User: A tryptophan sits in a loop just past a strand at this binding site. The target is a glycosyltransferase subfamily 4-like N-terminal domain-containing protein from Lactiplantibacillus, and the binder is an 87-residue minibinder.

Target: MKIVYIITQATWGGAQAHLYSLIKAQVMRGNAVSLVYGVEGRLSASVAKEFQDVQVVRVASLVHPIAPLSDLKAIYTLRKLVKNWQPDIIHLHSSKAGMIGRLATIRLPMKVIFTVHGWGFTPGVGKKRQLLMENY

Starting binder: QNYEIEIFDGAPGAPPPAGREFDIPGLGSPDNLPLKVELIQRIYDAAIEIDDADAIARRLQDIVDDLNRRNPRLSDREVRIVIVPRQ

Backbone model:
């Protein structure tokens, strides 16, 4: 199968360690993998180094959460990428990647999967993010 | 109807999100990374075969029941899966 992973920060933490293990598992199964990210870091560098057949693509507009034009550009760019790649699955790994990825894939046939890492409520912030996810 | 799958990898004591829910006790711990990868892999294999929201919900229930049968609860952290209709 063909799988696209989307995350805003390709730095390193629990979410990125989980995503790295997922990517490795898919490569070992012979699946086609692409990684789309906004902020370069240890995750994107490690994937590009360790897995030569993984497409690693930076979309710089994924790092600007309060820039509506940047967000529209990211949606457009991602939609073109996924229409060209025709993945079976898109797997979203951050709140911003979740919003952009869902909008980019409207009326496209791929399956959409979203993971919230470290899910829980924090007064004000956690509730807003949880409510947004539930309404899509 | 098309759907999307939302996976919530919770902190200890986190409240559940609203929606259609499948609980996987013990998978919330970072130490269970191989089991999380197994779960995700079985979700991928099911999702590419199944377009119907009720049918994927039944398959995910079977996956969860199998994982729970084979693995005792390892922590009080919770992984929760929600099936969301997609327009």
């Amino acid at each position: 199968m063909k799988i696209v992973y989307i995350i805003t920060q390709a730095t390193w933490g629990g979410a990125q360690a989980h995503l790295y293990s997922l990517i490795k598992a898919q490569v070992m199964r012979g699946n086609a993998v692409s990684l789309v990210y906004g902020v370069e870091g240890r995750l994107s560098a490690s994937v590009a180094k360790e897995f030569q057949d993984v497409q690693v693509v930076r979309v710089a507009s994924l790092v600007h959460p309060i820039a509506p034009l940047s967000d529209l550009k990211a949606i457009y760019t991602l939609r073109k990428l996924v229409k060209n790649w025709q993945p079976d699955i898109i797997h979203l790994h951050s709140s911003k990647a979740g919003m952009i990825g869902r909008l980019a894939t409207i009326r496209l046939p791929m399956k959409v999967i979203f993971t919230v890492h470290g899910w829980g409520f924090t007064p004000g912030v956690g509730k807003k993010r949880q409510l947004l996810m539930e309404n899509y | 109807q098309n759907y999307e799958i939302e996976i919530f990898d919770g902190a200890p004591g986190a409240p559940p999100p609203a929606g259609r829910e499948f609980d996987i006790p013990g998978l919330g711990s970072p130490d269970n990374l191989p089991l999380k990868v197994e779960l995700i892999q079985r979700i991928y294999d099911a999702a590419i075969e199944i377009d119907d929201a009720d049918a994927i919900a039944r398959r995910l229930q079977d996956i969860v029941d199998d994982l729970n049968r084979r693995n005792p609860r390892l922590s009080d952290r919770e992984v929760r899966i929600v099936i969301v209709p997609r327009q």

How do they meet?

Model: All structures and binding outcomes here are computed predictions, not measurements. The binder's first strand pairs with the target strand leading toward that tryptophan, Trp119. A binder helix lies against a target helix and sets its own Tyr44 on the target's sheet.

User: Does I7H+D45G+D51I+V84L strengthen, weaken or preserve binding?

Model: Preserves it, by this prediction. Binder His7 keeps the strand pairing and trades packing on target Ile113 for a hydrogen bond to Thr115. Salt bridges to target Arg29 and Lys111 disappear, suggesting neither is essential, and binder position 84 stays off the interface. The start remains the running best.

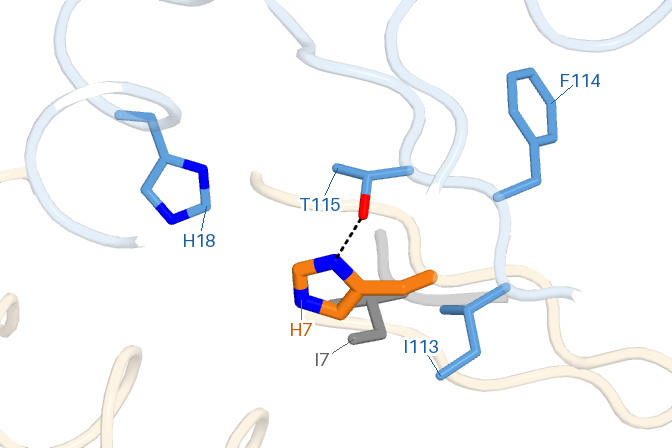
I7H, with the old side chain gray, the new one orange, and target His18, Ile113, Phe114 and Thr115 blue. The close-ups each come from a single predicted structure, whose polar contacts are dashed; the text goes by what most predictions agree on, which may be fewer bonds.

User: What's the binding outcome of D9M+P17S?

Model: No meaningful shift is predicted, so neither change stays. Binder position 9 holds target Val116, Gly118 and Trp119 through its backbone, which methionine does too. Binder Ser17 gives up proline's packing on target Trp119 and Gln130 at no evident cost.

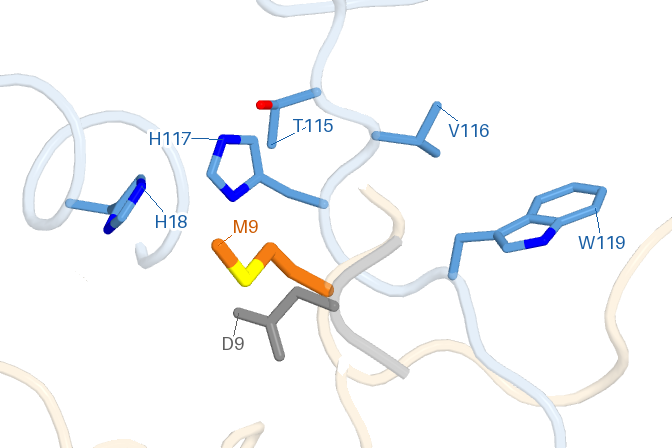
D9M beside target Val116, His117 and Trp119.

User: Label E4T+I7Q as gain, loss or neutral.

Model: A predicted loss. Binder Thr4 still touches target Val112 but cannot form glutamate's salt bridge with Arg102. Binder Gln7 makes the same contacts as the tolerated histidine, which casts suspicion on position 4, though this trial doesn't isolate it.

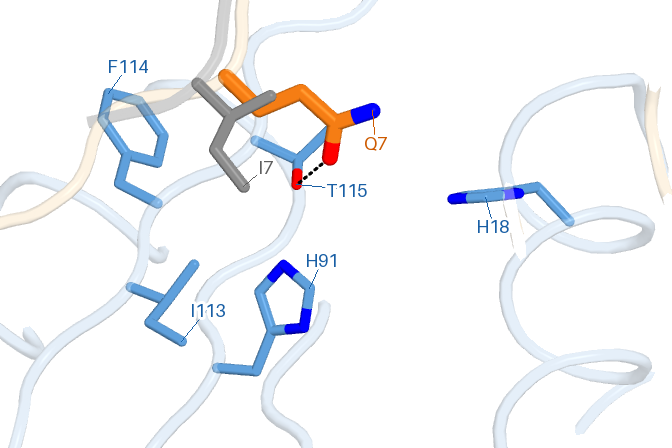
I7Q near target Ile113, Phe114 and Thr115.

User: Gain, loss or no change from A18L+D45E?

Model: No change in predicted binding, so the start stands. The binder's longer Glu45 keeps the salt bridge to target Arg29, while its Leu18, in a loop, loses a backbone hydrogen bond to target Glu134.

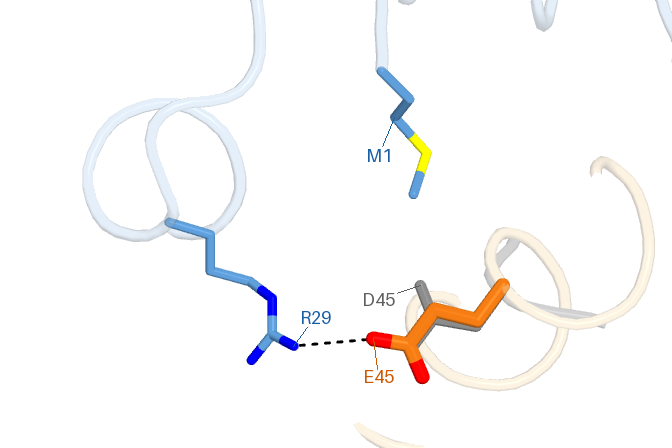
D45E with target Met1 and Arg29.

User: Will the target be bound less tightly after E6I+P16L?

Model: No, more tightly, as modelled, and this becomes the running best. Binder Ile6 loses a salt bridge to target Arg102 and only grazes Phe114 and Val116, while binder Leu16 makes no lasting contact. The contacts don't explain the gain. Isoleucine's preference for strands might help, but either change could be responsible.

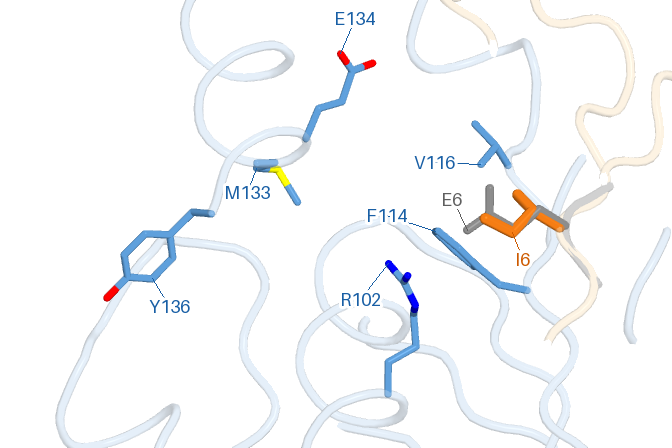
E6I among target Arg102, Phe114 and Val116.

User: Is Y3W+D9T+A11E+A47L predicted to improve on the running best?

Model: No, a step backward. Binder Trp3 loses tyrosine's packing on target Lys111, and binder Glu11 loses alanine's on target Phe121. The binder's Thr9 keeps its backbone bonds. Its Leu47 adds contact with target Ile89, but its Tyr44 comes off target Ile113, perhaps through crowding.

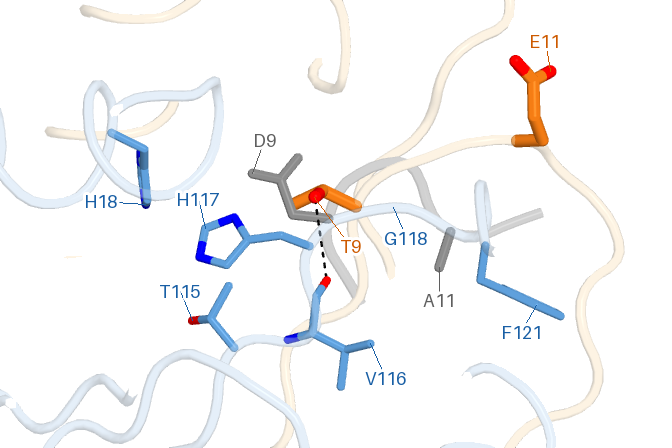
D9T+A11E near target Val116, Gly118 and Phe121.

User: What's your estimate for E4L+I5G: stronger, weaker or preserved binding?

Model: Weaker, by this prediction. Binder Leu4 loses the salt bridge to target Arg102. Binder Gly5 loses both the packing on target Ile113 and the backbone bonds to Val112 and Phe114, so glycine's flexibility plausibly loosens the strand pairing.

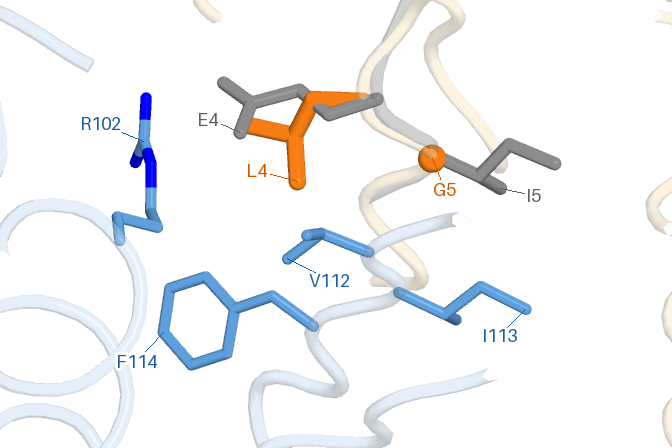
E4L+I5G opposite target Arg102, Val112, Ile113 and Phe114.

User: What does Q41E+I48V do to binding?

Model: No meaningful shift is expected, and the pair is set aside. On the binder helix, Glu41 still hydrogen-bonds to target Gln26 and rests against Arg29, though without a hydrogen bond there. The binder's smaller Val48 still reaches target Met1 and Ile89.

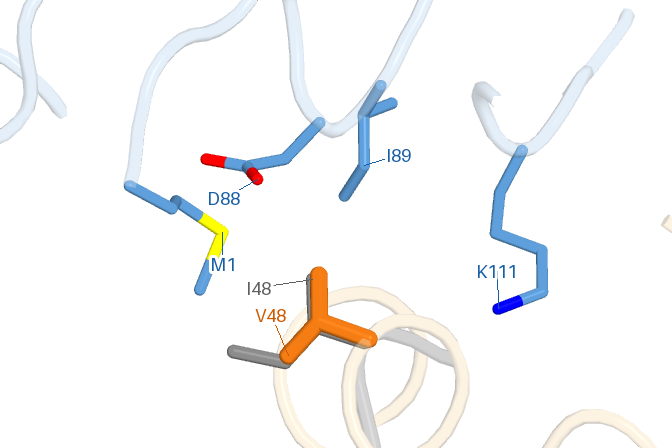
I48V beside target Met1, Asp88 and Ile89.

User: How would you label P12D+L33E+Q41E+I50F: gain, loss or neutral?

Model: A predicted gain, and all four changes enter the running best. Binder Glu33 keeps leucine's packing on target His18 and Ser21 and adds a hydrogen bond to His18, which binder Lys36 now touches too. A polar partner may suit that histidine, though the credit can't be separated. The binder's Asp12 loses proline's contact with target Phe121, its Glu41 behaves as in the previous trial, and its Phe50 keeps a backbone bond to target Lys111.

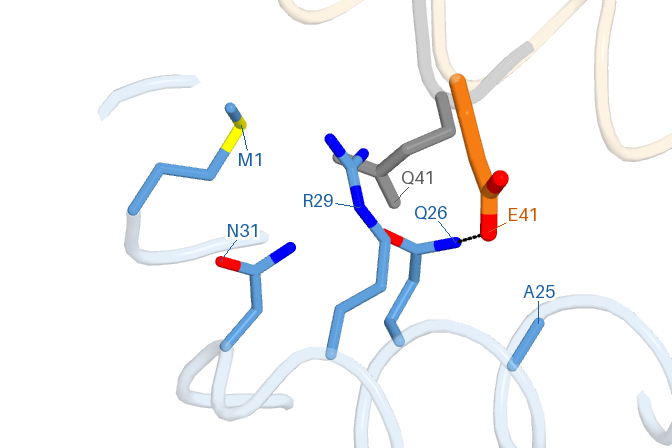
Q41E near target Ala25, Gln26 and Arg29.

User: Gain, loss or no change from D45Y+A47S?

Model: A large predicted loss. In the running best, binder Asp45 pairs with target Arg29 and binder Ala47 nestles against target Lys111. The variant has no reliable bound arrangement, so its contacts can't be read. Tyrosine's bulk or serine's weaker helix preference could be at fault.

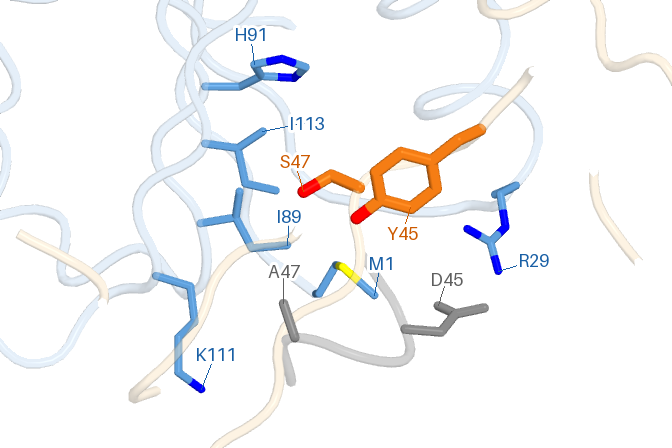
D45Y+A47S laid onto the earlier design's pose, with target Arg29, Ile89 and Lys111.

User: Will the target be held less tightly after Q1W+D12N?

Model: Yes, less tightly, as predicted. Binder Trp1 spreads over target Pro109 through Val112, touching more than glutamine does, but binder Glu4 loses its packing on target Arg102 and Val112. The large ring may displace useful contacts. Binder position 12 has no stable contact either way.

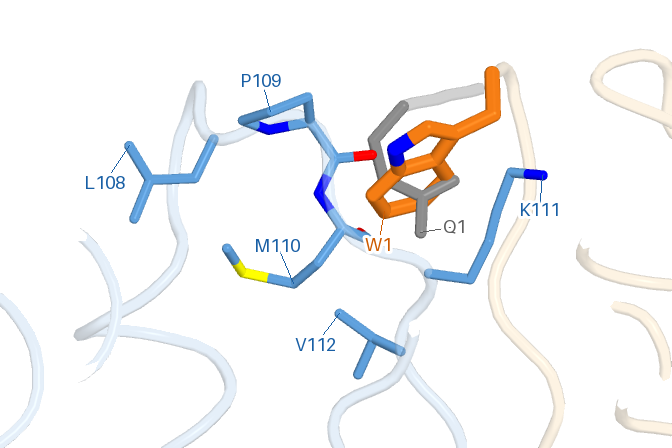
Q1W against target Pro109, Met110, Lys111 and Val112.

User: Is E4D+F8V+D12P+E41Q expected to beat the running best?

Model: No, roughly equal, so it isn't kept. Binder Asp4 leaves target Arg102 and Val112 for Tyr136, which other binder residues also reach, so the salt bridge appears replaceable. The binder's Val8 only brushes target Val116, its Pro12 makes no lasting contact, and its Gln41 regains a hydrogen bond to target Arg29.

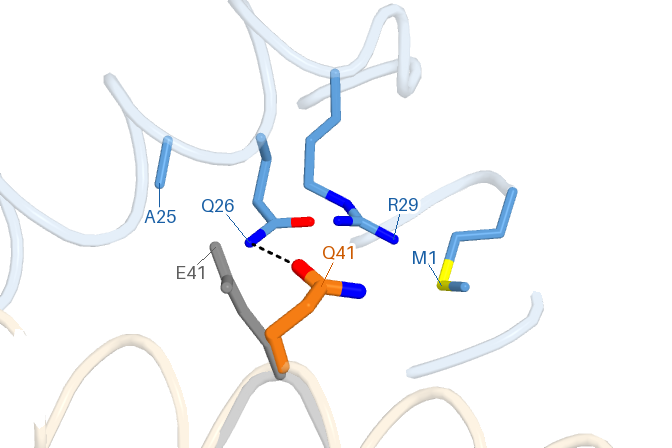
E41Q beside target Gln26 and Arg29.

User: Does I5P+E41Q strengthen, weaken or preserve binding?

Model: Weakens it, by this computed estimate. Binder Pro5 still touches target Ile113 but, lacking an amide hydrogen, loses the backbone bond to Val112. Binder Gln41 also loses the bond to target Gln26. Glutamine is tolerated there in other trials, so interrupted strand pairing is the likelier cause.

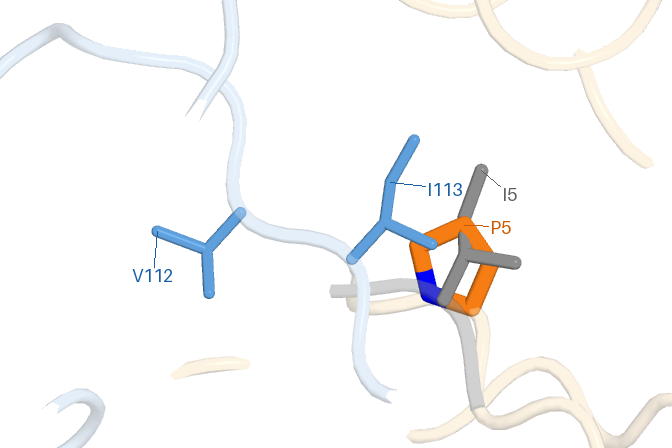
I5P opposite target Val112 and Ile113.

User: What's the binding outcome of Y3R+I6L?

Model: A predicted reduction. Binder Arg3 trades packing on target Lys111 for a backbone bond to Val112. Binder Leu6 settles on target Phe114, but binder Ile5 slips off target Ile113. A positive charge near lysine may be unwelcome, and leucine favors strands less than isoleucine does; either could contribute.

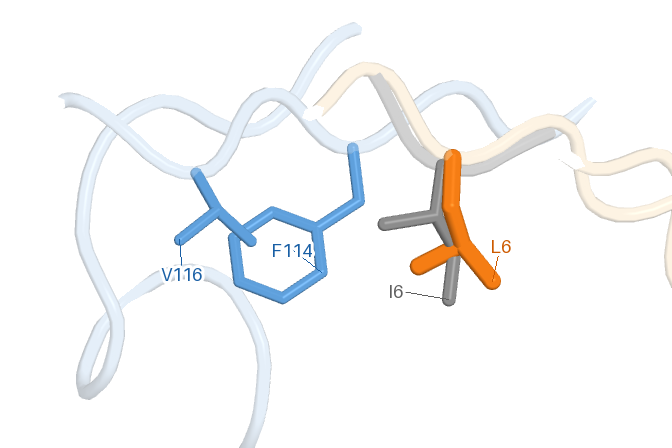
I6L beside target Phe114 and Val116.

User: Label Q1N+E41A as gain, loss or neutral.

Model: Neutral in the prediction, and not carried forward. Binder Asn1 keeps glutamine's contacts and adds a bond to the backbone of target Pro109. Binder Ala41 scarcely reaches target Gln26 and Arg29, suggesting that a hydrogen bond here is optional.

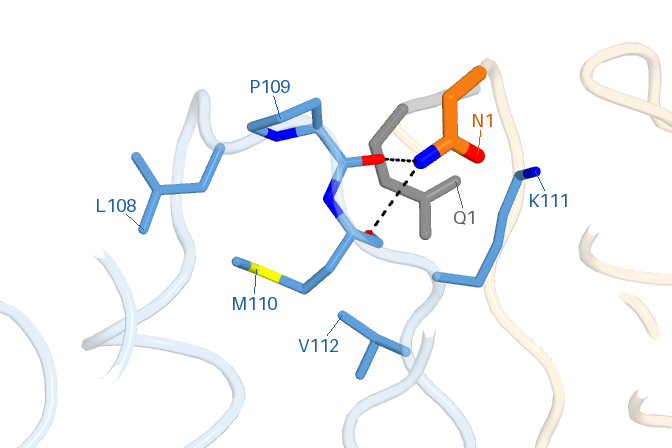
Q1N near target Pro109, Met110 and Lys111.

User: Gain, loss or no change from V37I+D45N?

Model: No change is predicted, so the running best stands. Binder Ile37 keeps contact with target Leu22 and extends to Ser21. Binder Asn45 loses the salt bridge to target Arg29, but binder Glu41 takes it over, possibly compensating.

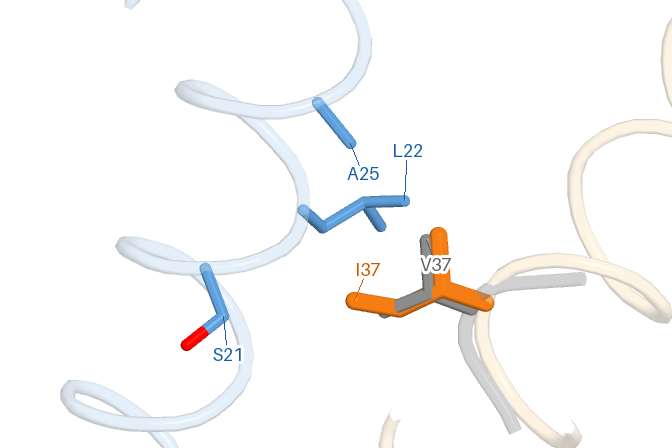
V37I against target Ser21, Leu22 and Ala25.

User: Which design is best overall, and what does this target want?

Model: The best carries E6I+P12D+P16L+L33E+Q41E+I50F. It is predicted to bind better than the start, with a confidently modelled interface.

Final binder: QNYEIIIFDGADGAPLPAGREFDIPGLGSPDNEPLKVELIERIYDAAIEFDDADAIARRLQDIVDDLNRRNPRLSDREVRIVIVPRQ

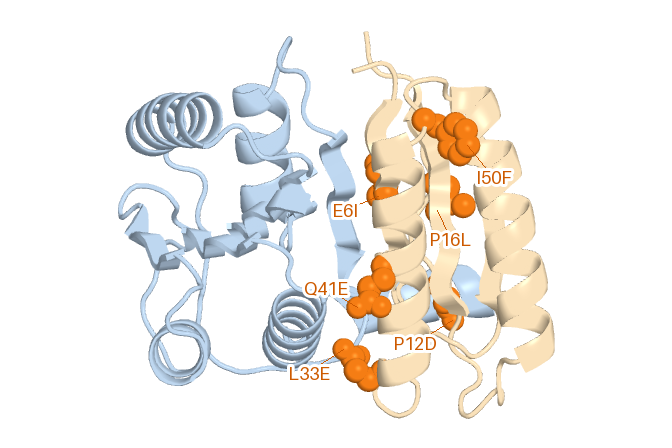
The final complex, with the target pale blue, the binder pale orange and side chains that differ from the start as orange spheres.

The predictions favor an unbroken binder strand whose positions 5, 7 and 9 pair with the target backbone from Val112 to Gly118. Isoleucine suits binder positions 5 and 6, while 7 can take histidine and 9 methionine. They also favor keeping binder Tyr3 against target Lys111. Binder Glu4 pairs with target Arg102, and only the variant with another acid there holds level.

On the binder helix, the favored design offers Glu33 to target His18, nonpolar Val37 and Ile40 to target Leu22, and a small Ala47 to target Lys111. Isoleucine or valine at binder position 48 covers target Met1 and Ile89. Binder Tyr44 packs broadly and hydrogen-bonds to target Tyr5 and His91, so it looks like an anchor, though no trial changes it. Binder positions 41 and 45 accept several side chains, and contact with target Trp119 appears dispensable.

The predictions disfavor binder variants with glycine or proline at 5, tryptophan at 1, tryptophan or arginine at 3, and especially Tyr45 together with Ser47. Each warning comes from combined changes, so the blame on any single residue remains an inference.